Engineer: The target is subunit F of the Na(+)-translocating NADH-quinone reductase from Bacteroidota, possibly just one domain of it, and the binder is a nanobody.

Target sequence: MNIVGRELEADGFEFMAVNSKPKKNPQFMCLKEKKLHFIVVRNVVYPKNPRAYDTVFMKKMKENAEKFEARAYYAGVGLSNATDQKLPVSLNEDYVVDYDGLIEV

Starting nanobody: QVQLVESGGGLVQPGGSLRLSCAASRSLAGYPYVGWYRQAPGKERESVASHFSNGETIYADSVKGRFTISRDNAKNTVYLQMNSLKPEDTAVYYCTTISANDFDPSWGQGTQVTVSS

Backbone model:
């Protein structure tokens, strides 16, 4: 369960579906307060802004969610090298997470 | 994509009942959502009933207390029991699902329900 999934669980969302594959959307389908929630998650490597999402894609996701009276969200998870943010993020080095929650689209 | 076929529609008088069926081409086990929508002439398609994998159900206010959605996993079938039918319930009724692995919705072709005196 990643950082976004932990936030959703802590906020009382009940998971209906979880999709870890990067080409599948949404990554989370959740139920809360009798309403379905679709959450698209993107890992975004520095220097790209993790809060800036593909507006064309997210509009399509929003339209798809509205067919089910569901709400749609973007969760951008920023990643950077812990030693020097200009260096690549790699398996063998520490990294920093920049995550500021869900953005309703 | 799962194939969905609705049946059980027809002509019924006000106060009557119908049971709609939605047969799926494969098991709906693991599907997080199945539901019924309807579209009346000149109106937009609207949600009627939703059944989630955790067992929760949600109904439109206009049908609450009169309609019941259920699943029969052994028969790969979703039902909509419609009681106390009103002329306002006249519409084409559609079954729909969203799978856990592909969030694109699947839709049936619809079954007509006509409530008239």
């Amino acid at each position: 369960m990643n950082i976004v999934g932990r936030e959703l669980e802590a906020d009382g969302f009940e998971f209906m579906a979880v999709n870890s594959k990067p080409k599948k959307n949404p990554q989370f389908m959740c139920l809360k307060e009798k309403k379905l929630h679709f959450i698209v998650v993107r890992n975004v490597v520095y220097p790209k802004n993790p809060r800036a999402y593909d507006t064309v894609f997210m509009k399509k996701m929003k339209e798809n969610a509205e067919k089910f009276e569901a709400r749609a969200y973007y969760a951008g998870v920023g990643l950077s090298n812990a030693t020097d943010q200009k260096l690549p993020v790699s398996l063998n080095e520490d990294y920093v997470v920049d995550y500021d929650g869900l953005i309703e689209v | 994509q799962v194939q969905l076929v609705e049946s059980g529609g027809g002509l019924v008088q006000p106060g009557g009942s119908l049971r709609l069926s939605c047969a799926a081409s494969r098991s709906l086990a693991g599907y997080p959502y199945v539901g019924w929508y309807r579209q009346a002439p000149g109106k937009e398609r609207e949600s009627v009933a939703s059944h989630f994998s955790n067992g929760e159900t949600i109904y439109a206010d206009s049908v609450k207390g009169r309609f019941t959605i259920s699943r029969d996993n052994a028969k790969n079938t979703v039902y909509l029991q419609m009681n106390s039918l009103k002329p306002e319930d006249t519409a084409v009724y559609y079954c729909t699902t969203i799978s856990a692995n592909d969030f694109d919705p699947s839709w049936g072709q619809g079954t007509q329900v006509t409530v008239s005196s």

How does it sit?

Analyst: All structures and binding effects here are computed, not measured. Numbering runs sequentially along each chain. The binder's CDR1 and CDR2 lie against the target's strands, with Pro32 and Phe52 covering target residues including Met16, Met29, Leu31 and Leu36. The binder's Tyr33, Tyr37, Ile98 and Pro105 gather around Phe68 on a target helix.

Engineer: Binder Ile58, in CDR2, rests against the target's Lys34. Would you keep the Ile58Val variant or drop it?

Analyst: Keep it; predicted binding improves, so it becomes the reference. Valine, one carbon smaller, still meets Lys34, while binder Phe52 loses contact with target Met16. These contacts don't explain the gain.

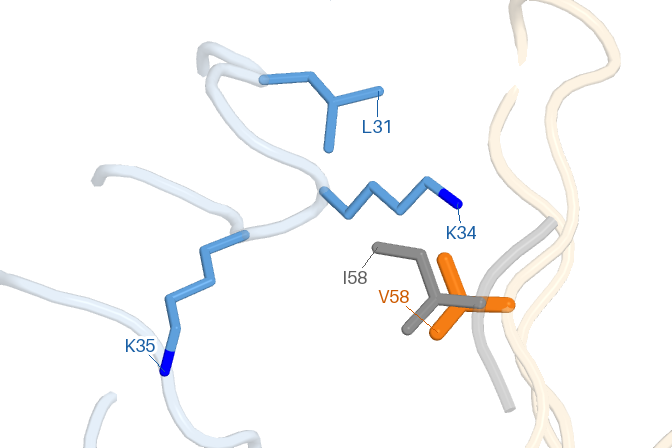
Ile58Val near target Leu31, Lys34 and Lys35, with the old side chain gray, the new one orange and target residues blue. Each close-up shows one of several predicted models, with close polar atoms joined by dashes; the text follows the consensus of the predictions, so the two can differ.

Engineer: Binder Ala100, in CDR3, grazes target Ala17, Asn19 and Met29. What's the effect of Ala100Asn on binding?

Analyst: Neutral, as predicted. Asparagine only brushes Ala17 and finds no hydrogen-bond partner on the target, so it seems to add little. The reference stays.

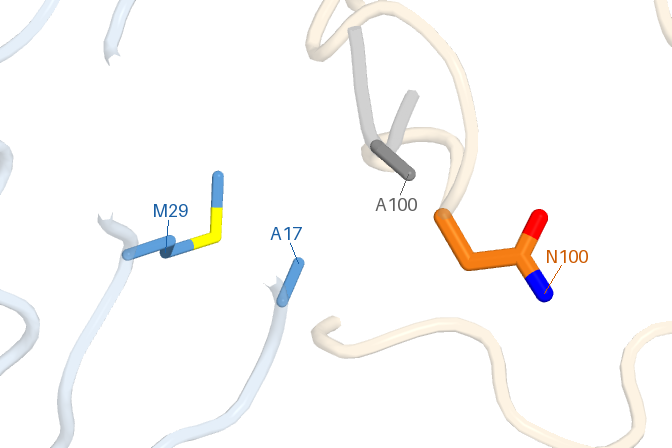
Ala100Asn beside target Ala17 and Met29.

Engineer: Binder Phe52, in CDR2, lies on target Leu31 and Leu36, and Ser99, in CDR3, skims target Met29. Does binding get worse or better with Phe52Tyr plus Ser99Glu?

Analyst: Worse, the prediction says. Both new residues keep the old contacts. A hydroxyl or a charge may be costly beside these greasy side chains, but the blame can't be assigned to either mutation alone.

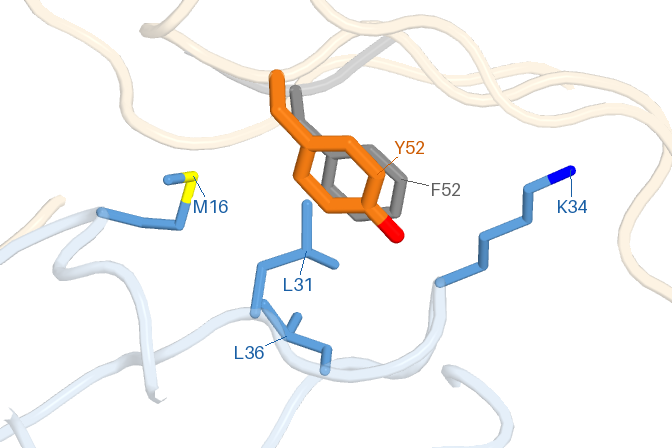
Phe52Tyr with target Met16, Leu31, Lys34 and Leu36.

Engineer: In the reference, CDR1's Tyr33 touches target Leu36 and Phe68. What happens to affinity with Tyr33His?

Analyst: Predicted affinity falls. Histidine reaches both residues, but its smaller, more polar ring probably covers this hydrophobic patch less well.

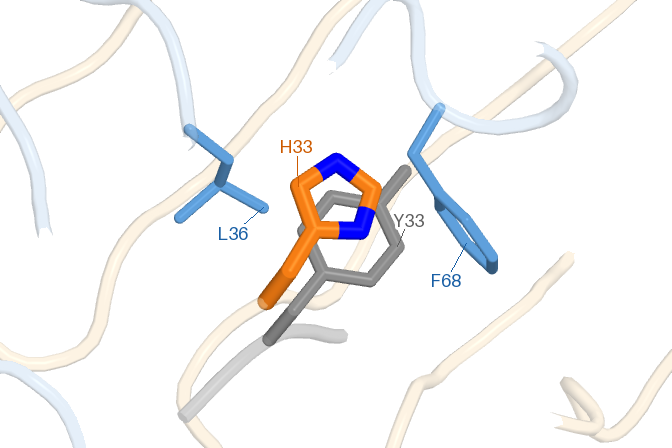
Tyr33His next to target Leu36 and Phe68.

Engineer: Back to binder Phe52, on the target's two leucines. Up, down or flat: how does Phe52Ile affect binding?

Analyst: Sharply down in the prediction, and no reliable pose emerges. Isoleucine is hydrophobic too, so the likely problem is shape: a short, branched side chain may not fill the space a flat ring does.

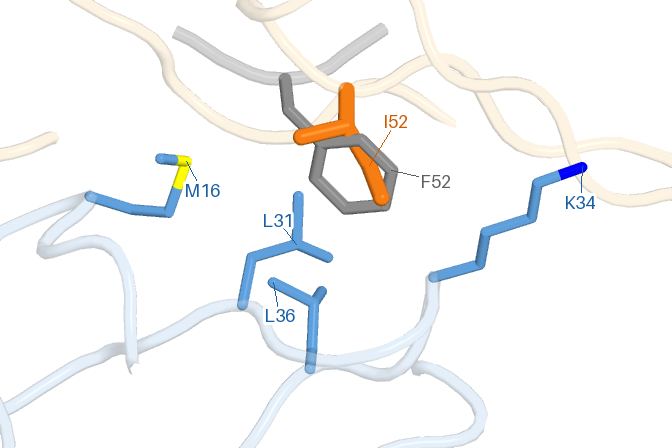
Phe52Ile with target Met16, Leu31, Lys34 and Leu36.

Engineer: Say what Phe52Val, at that same leucine contact, does to the interaction.

Analyst: It is predicted to loosen it greatly, again leaving the binder's placement uncertain. Valine is smaller still, which fits a need for the ring's reach.

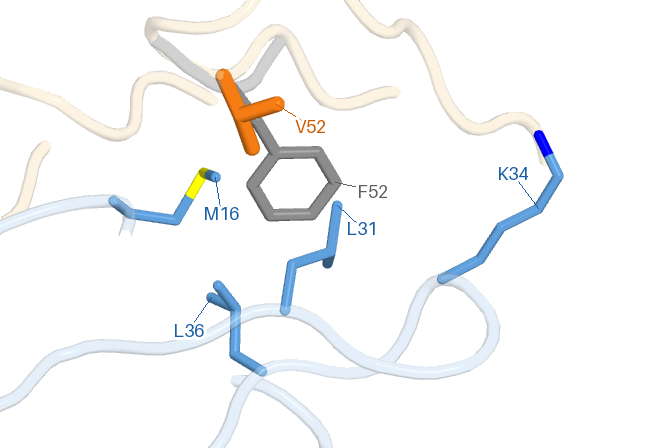
Phe52Val with target Met16, Leu31, Lys34 and Leu36.

Engineer: CDR1's Pro32 sits against target Met16 and Met29. Keep Pro32Asp or drop it?

Analyst: Drop it; predicted binding suffers. Aspartate touches target Ala17 and Met29 and hydrogen-bonds to Asn19, but the pose shifts. Binder Tyr33 trades Leu36 for Met29, Phe52 trades Leu31 for Met16, and Tyr37 loses its hydrogen bond to the target's Lys67 backbone. Proline's rigidity and nonpolar ring may be worth more than the new bond.

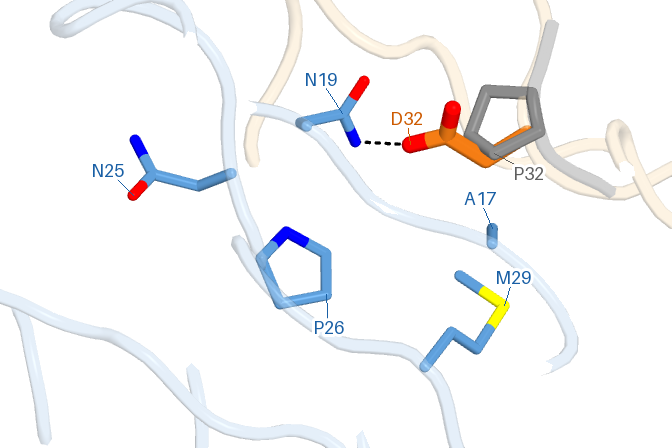
Pro32Asp near target Ala17, Asn19 and Met29, with the old binder overlaid on the new pose.

Engineer: Binder Ser53, in CDR2, makes only glancing contact with target Met16. What's the effect of Ser53Tyr?

Analyst: Negative, by the prediction. Tyrosine does settle against Met16, so the contacts don't account for the loss. Perhaps the loop accommodates the large ring poorly.

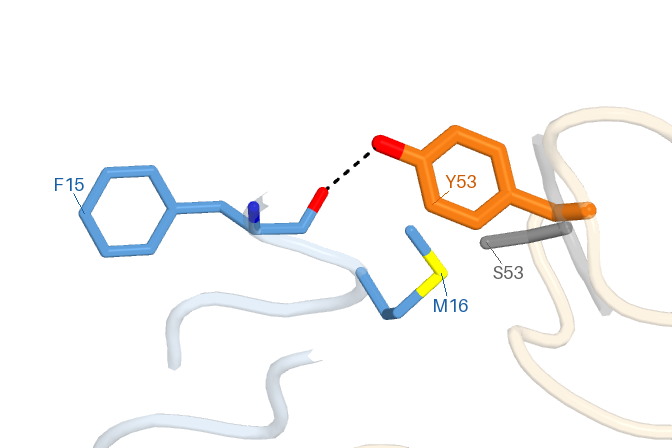
Ser53Tyr beside target Phe15 and Met16.

Engineer: Phe52Arg replaces the binder's ring on target Leu31 and Leu36. Worse or better?

Analyst: Much worse, most likely, with no trustworthy predicted pose. Arginine has length, but it would bring a charge onto a hydrophobic patch, probably an expensive place to shed water.

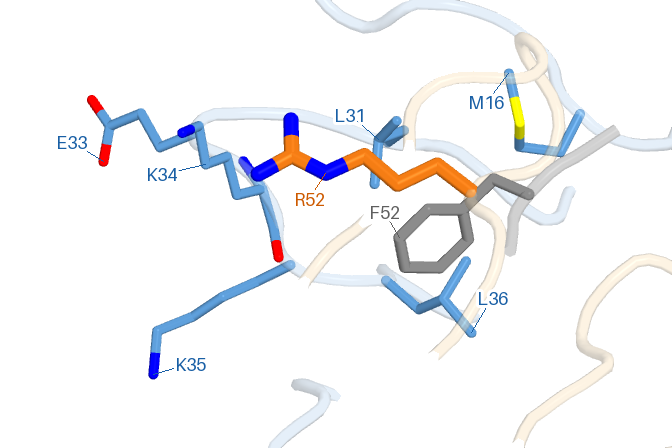
Phe52Arg overlaid on the earlier design's pose, near target Leu31, Glu33, Lys34 and Leu36.

Engineer: What happens to affinity when Tyr33Lys replaces the binder's ring against target Leu36 and Phe68?

Analyst: Computed affinity falls. Lysine keeps both contacts and hydrogen-bonds to the Phe68 backbone, and binder Ile98 picks up target Phe38. As with histidine, touching the same residues apparently doesn't replace tyrosine's broad aromatic face.

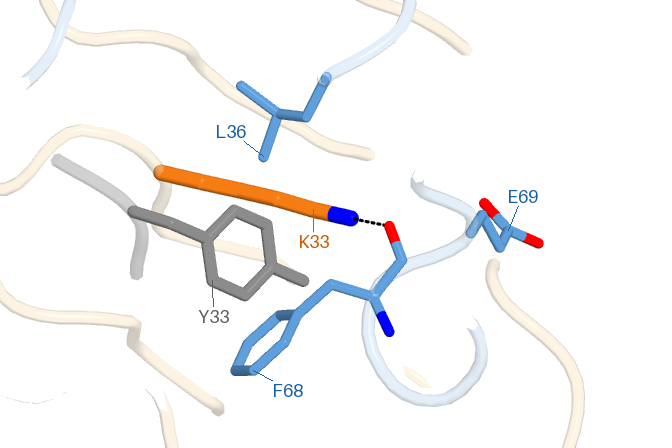
Tyr33Lys with target Leu36, Phe68 and Glu69.

Engineer: CDR2's Asn54 hydrogen-bonds to target Glu14 and lies against it and Met16. Up, down or flat for Asn54Ser?

Analyst: Down, as modelled. Serine loses the hydrogen bond and only grazes target Glu14, Met16 and Leu31. It is polar, but probably too short to do the amide's job.

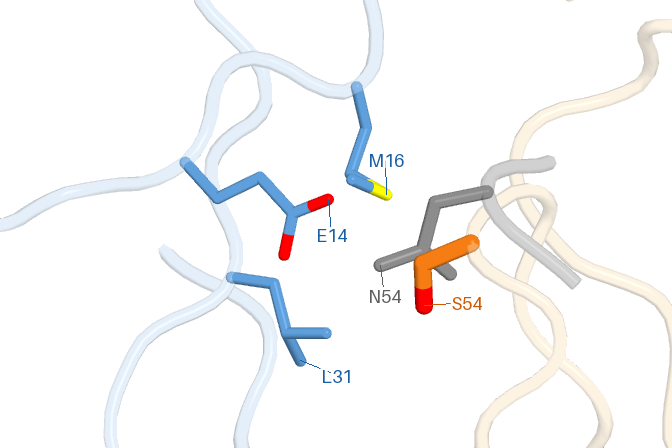
Asn54Ser near target Glu14, Met16 and Leu31.

Engineer: Binder Pro105, in CDR3, leans on target Phe68. Say what Pro105Val does to the interaction.

Analyst: Nothing notable; the predicted interaction holds, and the reference stays. Valine keeps the Phe68 contact, and binder Phe103 gains one with target Met29. Proline's ring seems dispensable here.

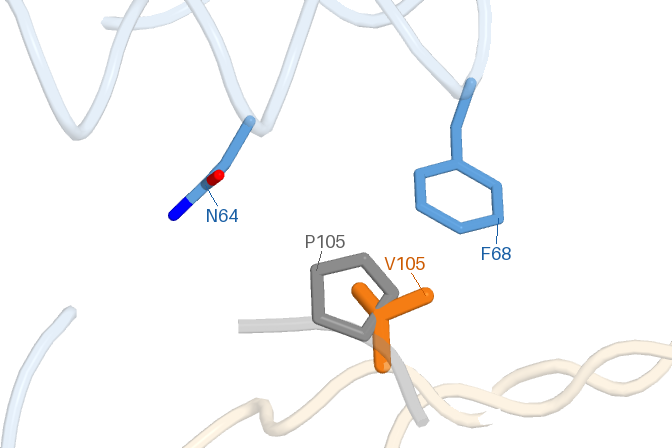
Pro105Val beside target Asn64 and Phe68.

Engineer: Pro105Gly removes that side chain from against target Phe68 altogether. Keep it or drop it?

Analyst: Keep it; predicted binding improves, and the reference now carries Ile58Val and Pro105Gly. Glycine hardly reaches Phe68, so extra packing isn't the reason. Its backbone freedom, which proline and valine both lack, may let CDR3 settle better.

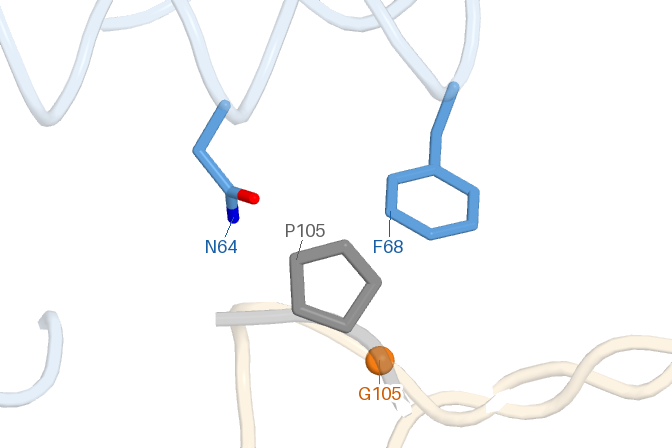
Pro105Gly beside target Asn64 and Phe68.

Engineer: CDR3's Asn101 lightly touches target Asn19 and Asn25. What's the effect of Asn101Thr?

Analyst: Neutral, in the prediction, so it isn't carried forward. The new residue's backbone hydrogen-bonds to Asn19, while binder Phe103 gains target Met29 and loses Met61 and Asn64. The gains and losses may cancel.

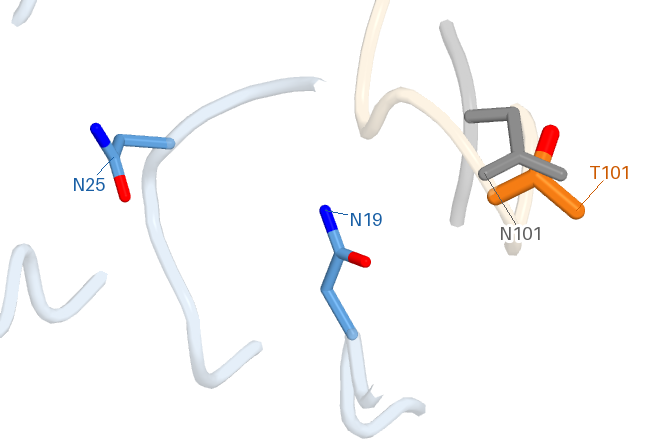
Asn101Thr near target Asn19 and Asn25.

Engineer: Binder Phe52 still lies on target Leu31 and Leu36. With Gly105 in the reference, is Phe52Val worse or better?

Analyst: Worse, most likely, though this time a pose is predicted. Valine leaves both leucines for target Met16. Binder Tyr37 and Ser53 gain hydrogen bonds to the target backbone and Ile98 reaches target Phe38, while Phe103 loses target Asn25 and Asn64. The new contacts apparently can't make up for the missing ring.

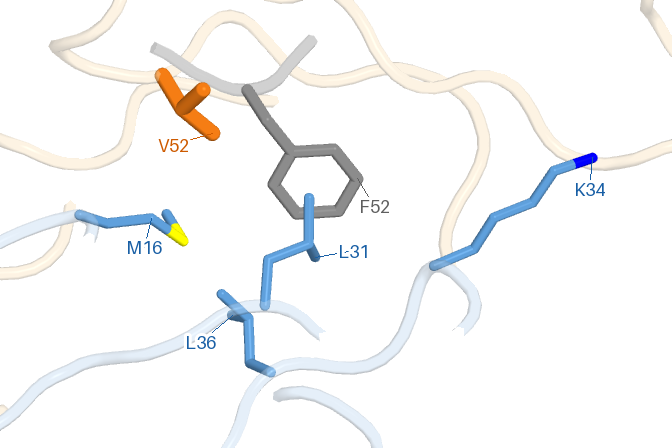
Phe52Val on the Gly105 reference, with target Met16, Leu31, Lys34 and Leu36.

Engineer: Binder Ser99 skims target Met29, and Ala100 brushes target Ala17, Asn19, Asn25 and Met29. What happens to affinity with Ser99Arg and Ala100Asn together?

Analyst: Predicted affinity rises, and both join the reference. Asn100 rests on target Asn19, while Arg99 has no consistent target contact. The pose shifts: binder Tyr33 leaves Leu36 and Phe68 for Met29, Phe52 also reaches Met29, Pro32 loses Met16, and Glu44 approaches the like-charged target Glu69. The pair may reshape CDR3. Ala100Asn alone was neutral on an earlier reference, but Ser99Arg is untested alone, so neither gets sole credit.

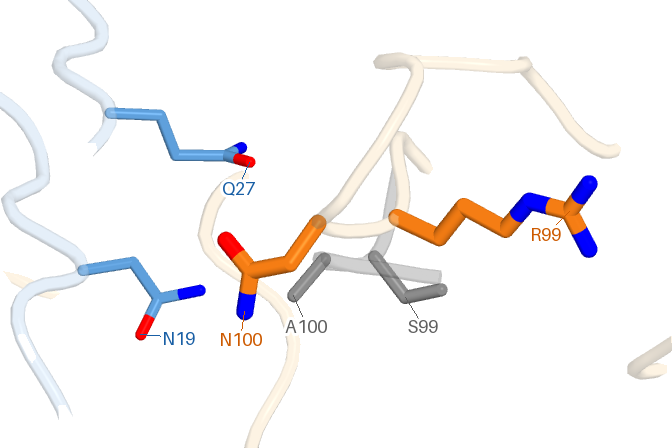
Ser99Arg and Ala100Asn near target Asn19 and Gln27, with the old binder overlaid on the new pose.

Engineer: Binder Asn54 now touches target Met16 and hydrogen-bonds to the backbone of Phe15 and Met16. Binder Asn101's backbone bonds to target Gln27. Up, down or flat for Asn54Phe with Asn101Val?

Analyst: Far down, as computed. Phenylalanine spreads along the target from Phe15 to Val18 but loses both hydrogen bonds, while valine keeps the one to Gln27. That points toward position 54, consistent with the serine result, though this variant doesn't separate the two mutations.

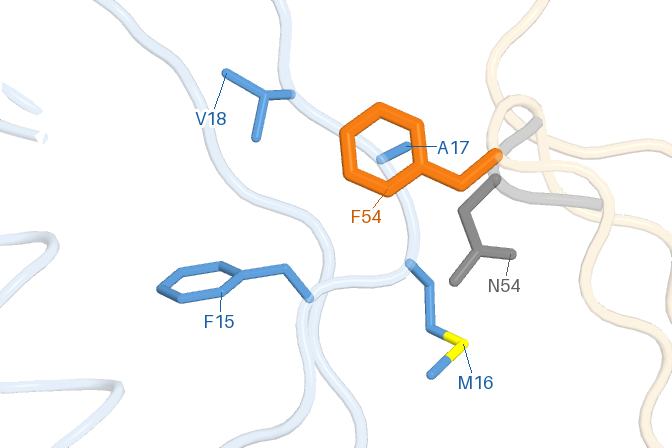
Asn54Phe along target Phe15, Met16, Ala17 and Val18.

Engineer: Binder Thr96, at the base of CDR3, presses on target Phe68. Say what Thr96Ser does to the interaction.

Analyst: It loosens the predicted interaction greatly. Serine scarcely meets Phe68, and the pose shifts. Binder Tyr33 returns to target Leu36 and Phe68, Phe52 regains Leu31, and both leave Met29. Threonine's one extra methyl group may be what steadies the reference pose against Phe68.

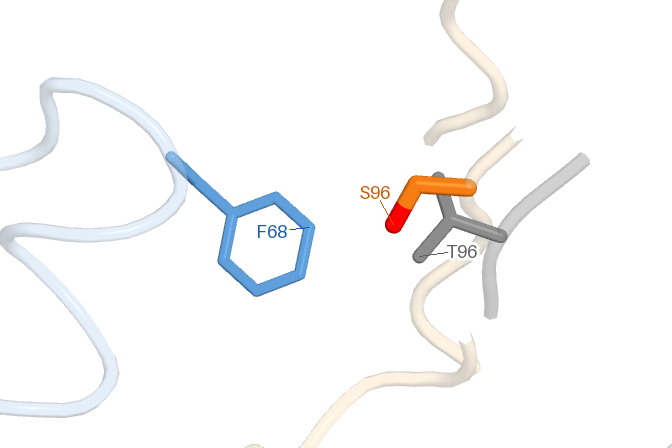
Thr96Ser beside target Phe68.

Engineer: Which design is best overall?

Analyst: The one carrying Ile58Val, Ser99Arg, Ala100Asn and Pro105Gly. It is predicted to bind far better than the start, with moderate confidence in its interface.

Final sequence: QVQLVESGGGLVQPGGSLRLSCAASRSLAGYPYVGWYRQAPGKERESVASHFSNGETVYADSVKGRFTISRDNAKNTVYLQMNSLKPEDTAVYYCTTIRNNDFDGSWGQGTQVTVSS

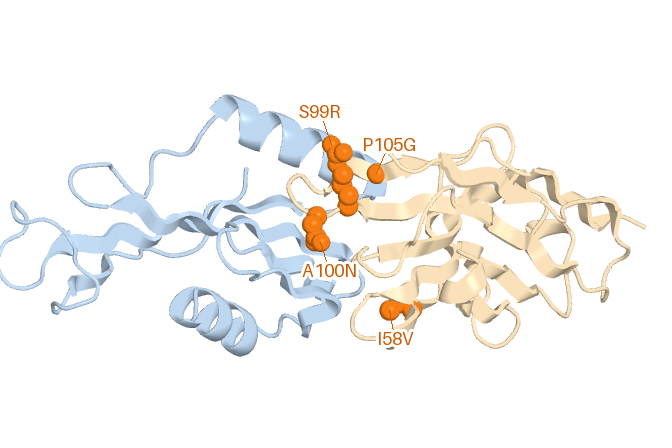
The whole final complex, with the target pale blue, the binder pale orange and side chains that differ from the start as orange spheres.

Engineer: What does this target want from a binder?

Analyst: The predictions favor hydrophobic cover over the target's strands and around its Phe68. On the binder, that means phenylalanine at 52, finally against target Met16, Met29 and Leu36, with proline at 32 and tyrosine at 33 on Met29. Threonine at 96 appears important against Phe68, where binder Tyr37, Ile98 and Trp107 also gather. Asparagine is favored at 54, hydrogen-bonding to a target strand.

The final model also has binder Phe103 against target Met29, Phe38 and Met61, and salt bridges from binder Asp61, Asp102 and Asp104 to target Lys34, Lys60 and Lys67, respectively. No variant tests those binder positions.

The predicted gains come from positions with modest direct contact: valine at 58, glycine at 105, and arginine and asparagine together at 99 and 100. The predictions argue against branched or charged replacements at 52, histidine or lysine at 33, aspartate at 32, a bulky ring at 53, and trimming 54 or 96 to serine. They also warn against judging a mutation by its new contacts alone, since several variants add hydrogen bonds and still lose predicted affinity.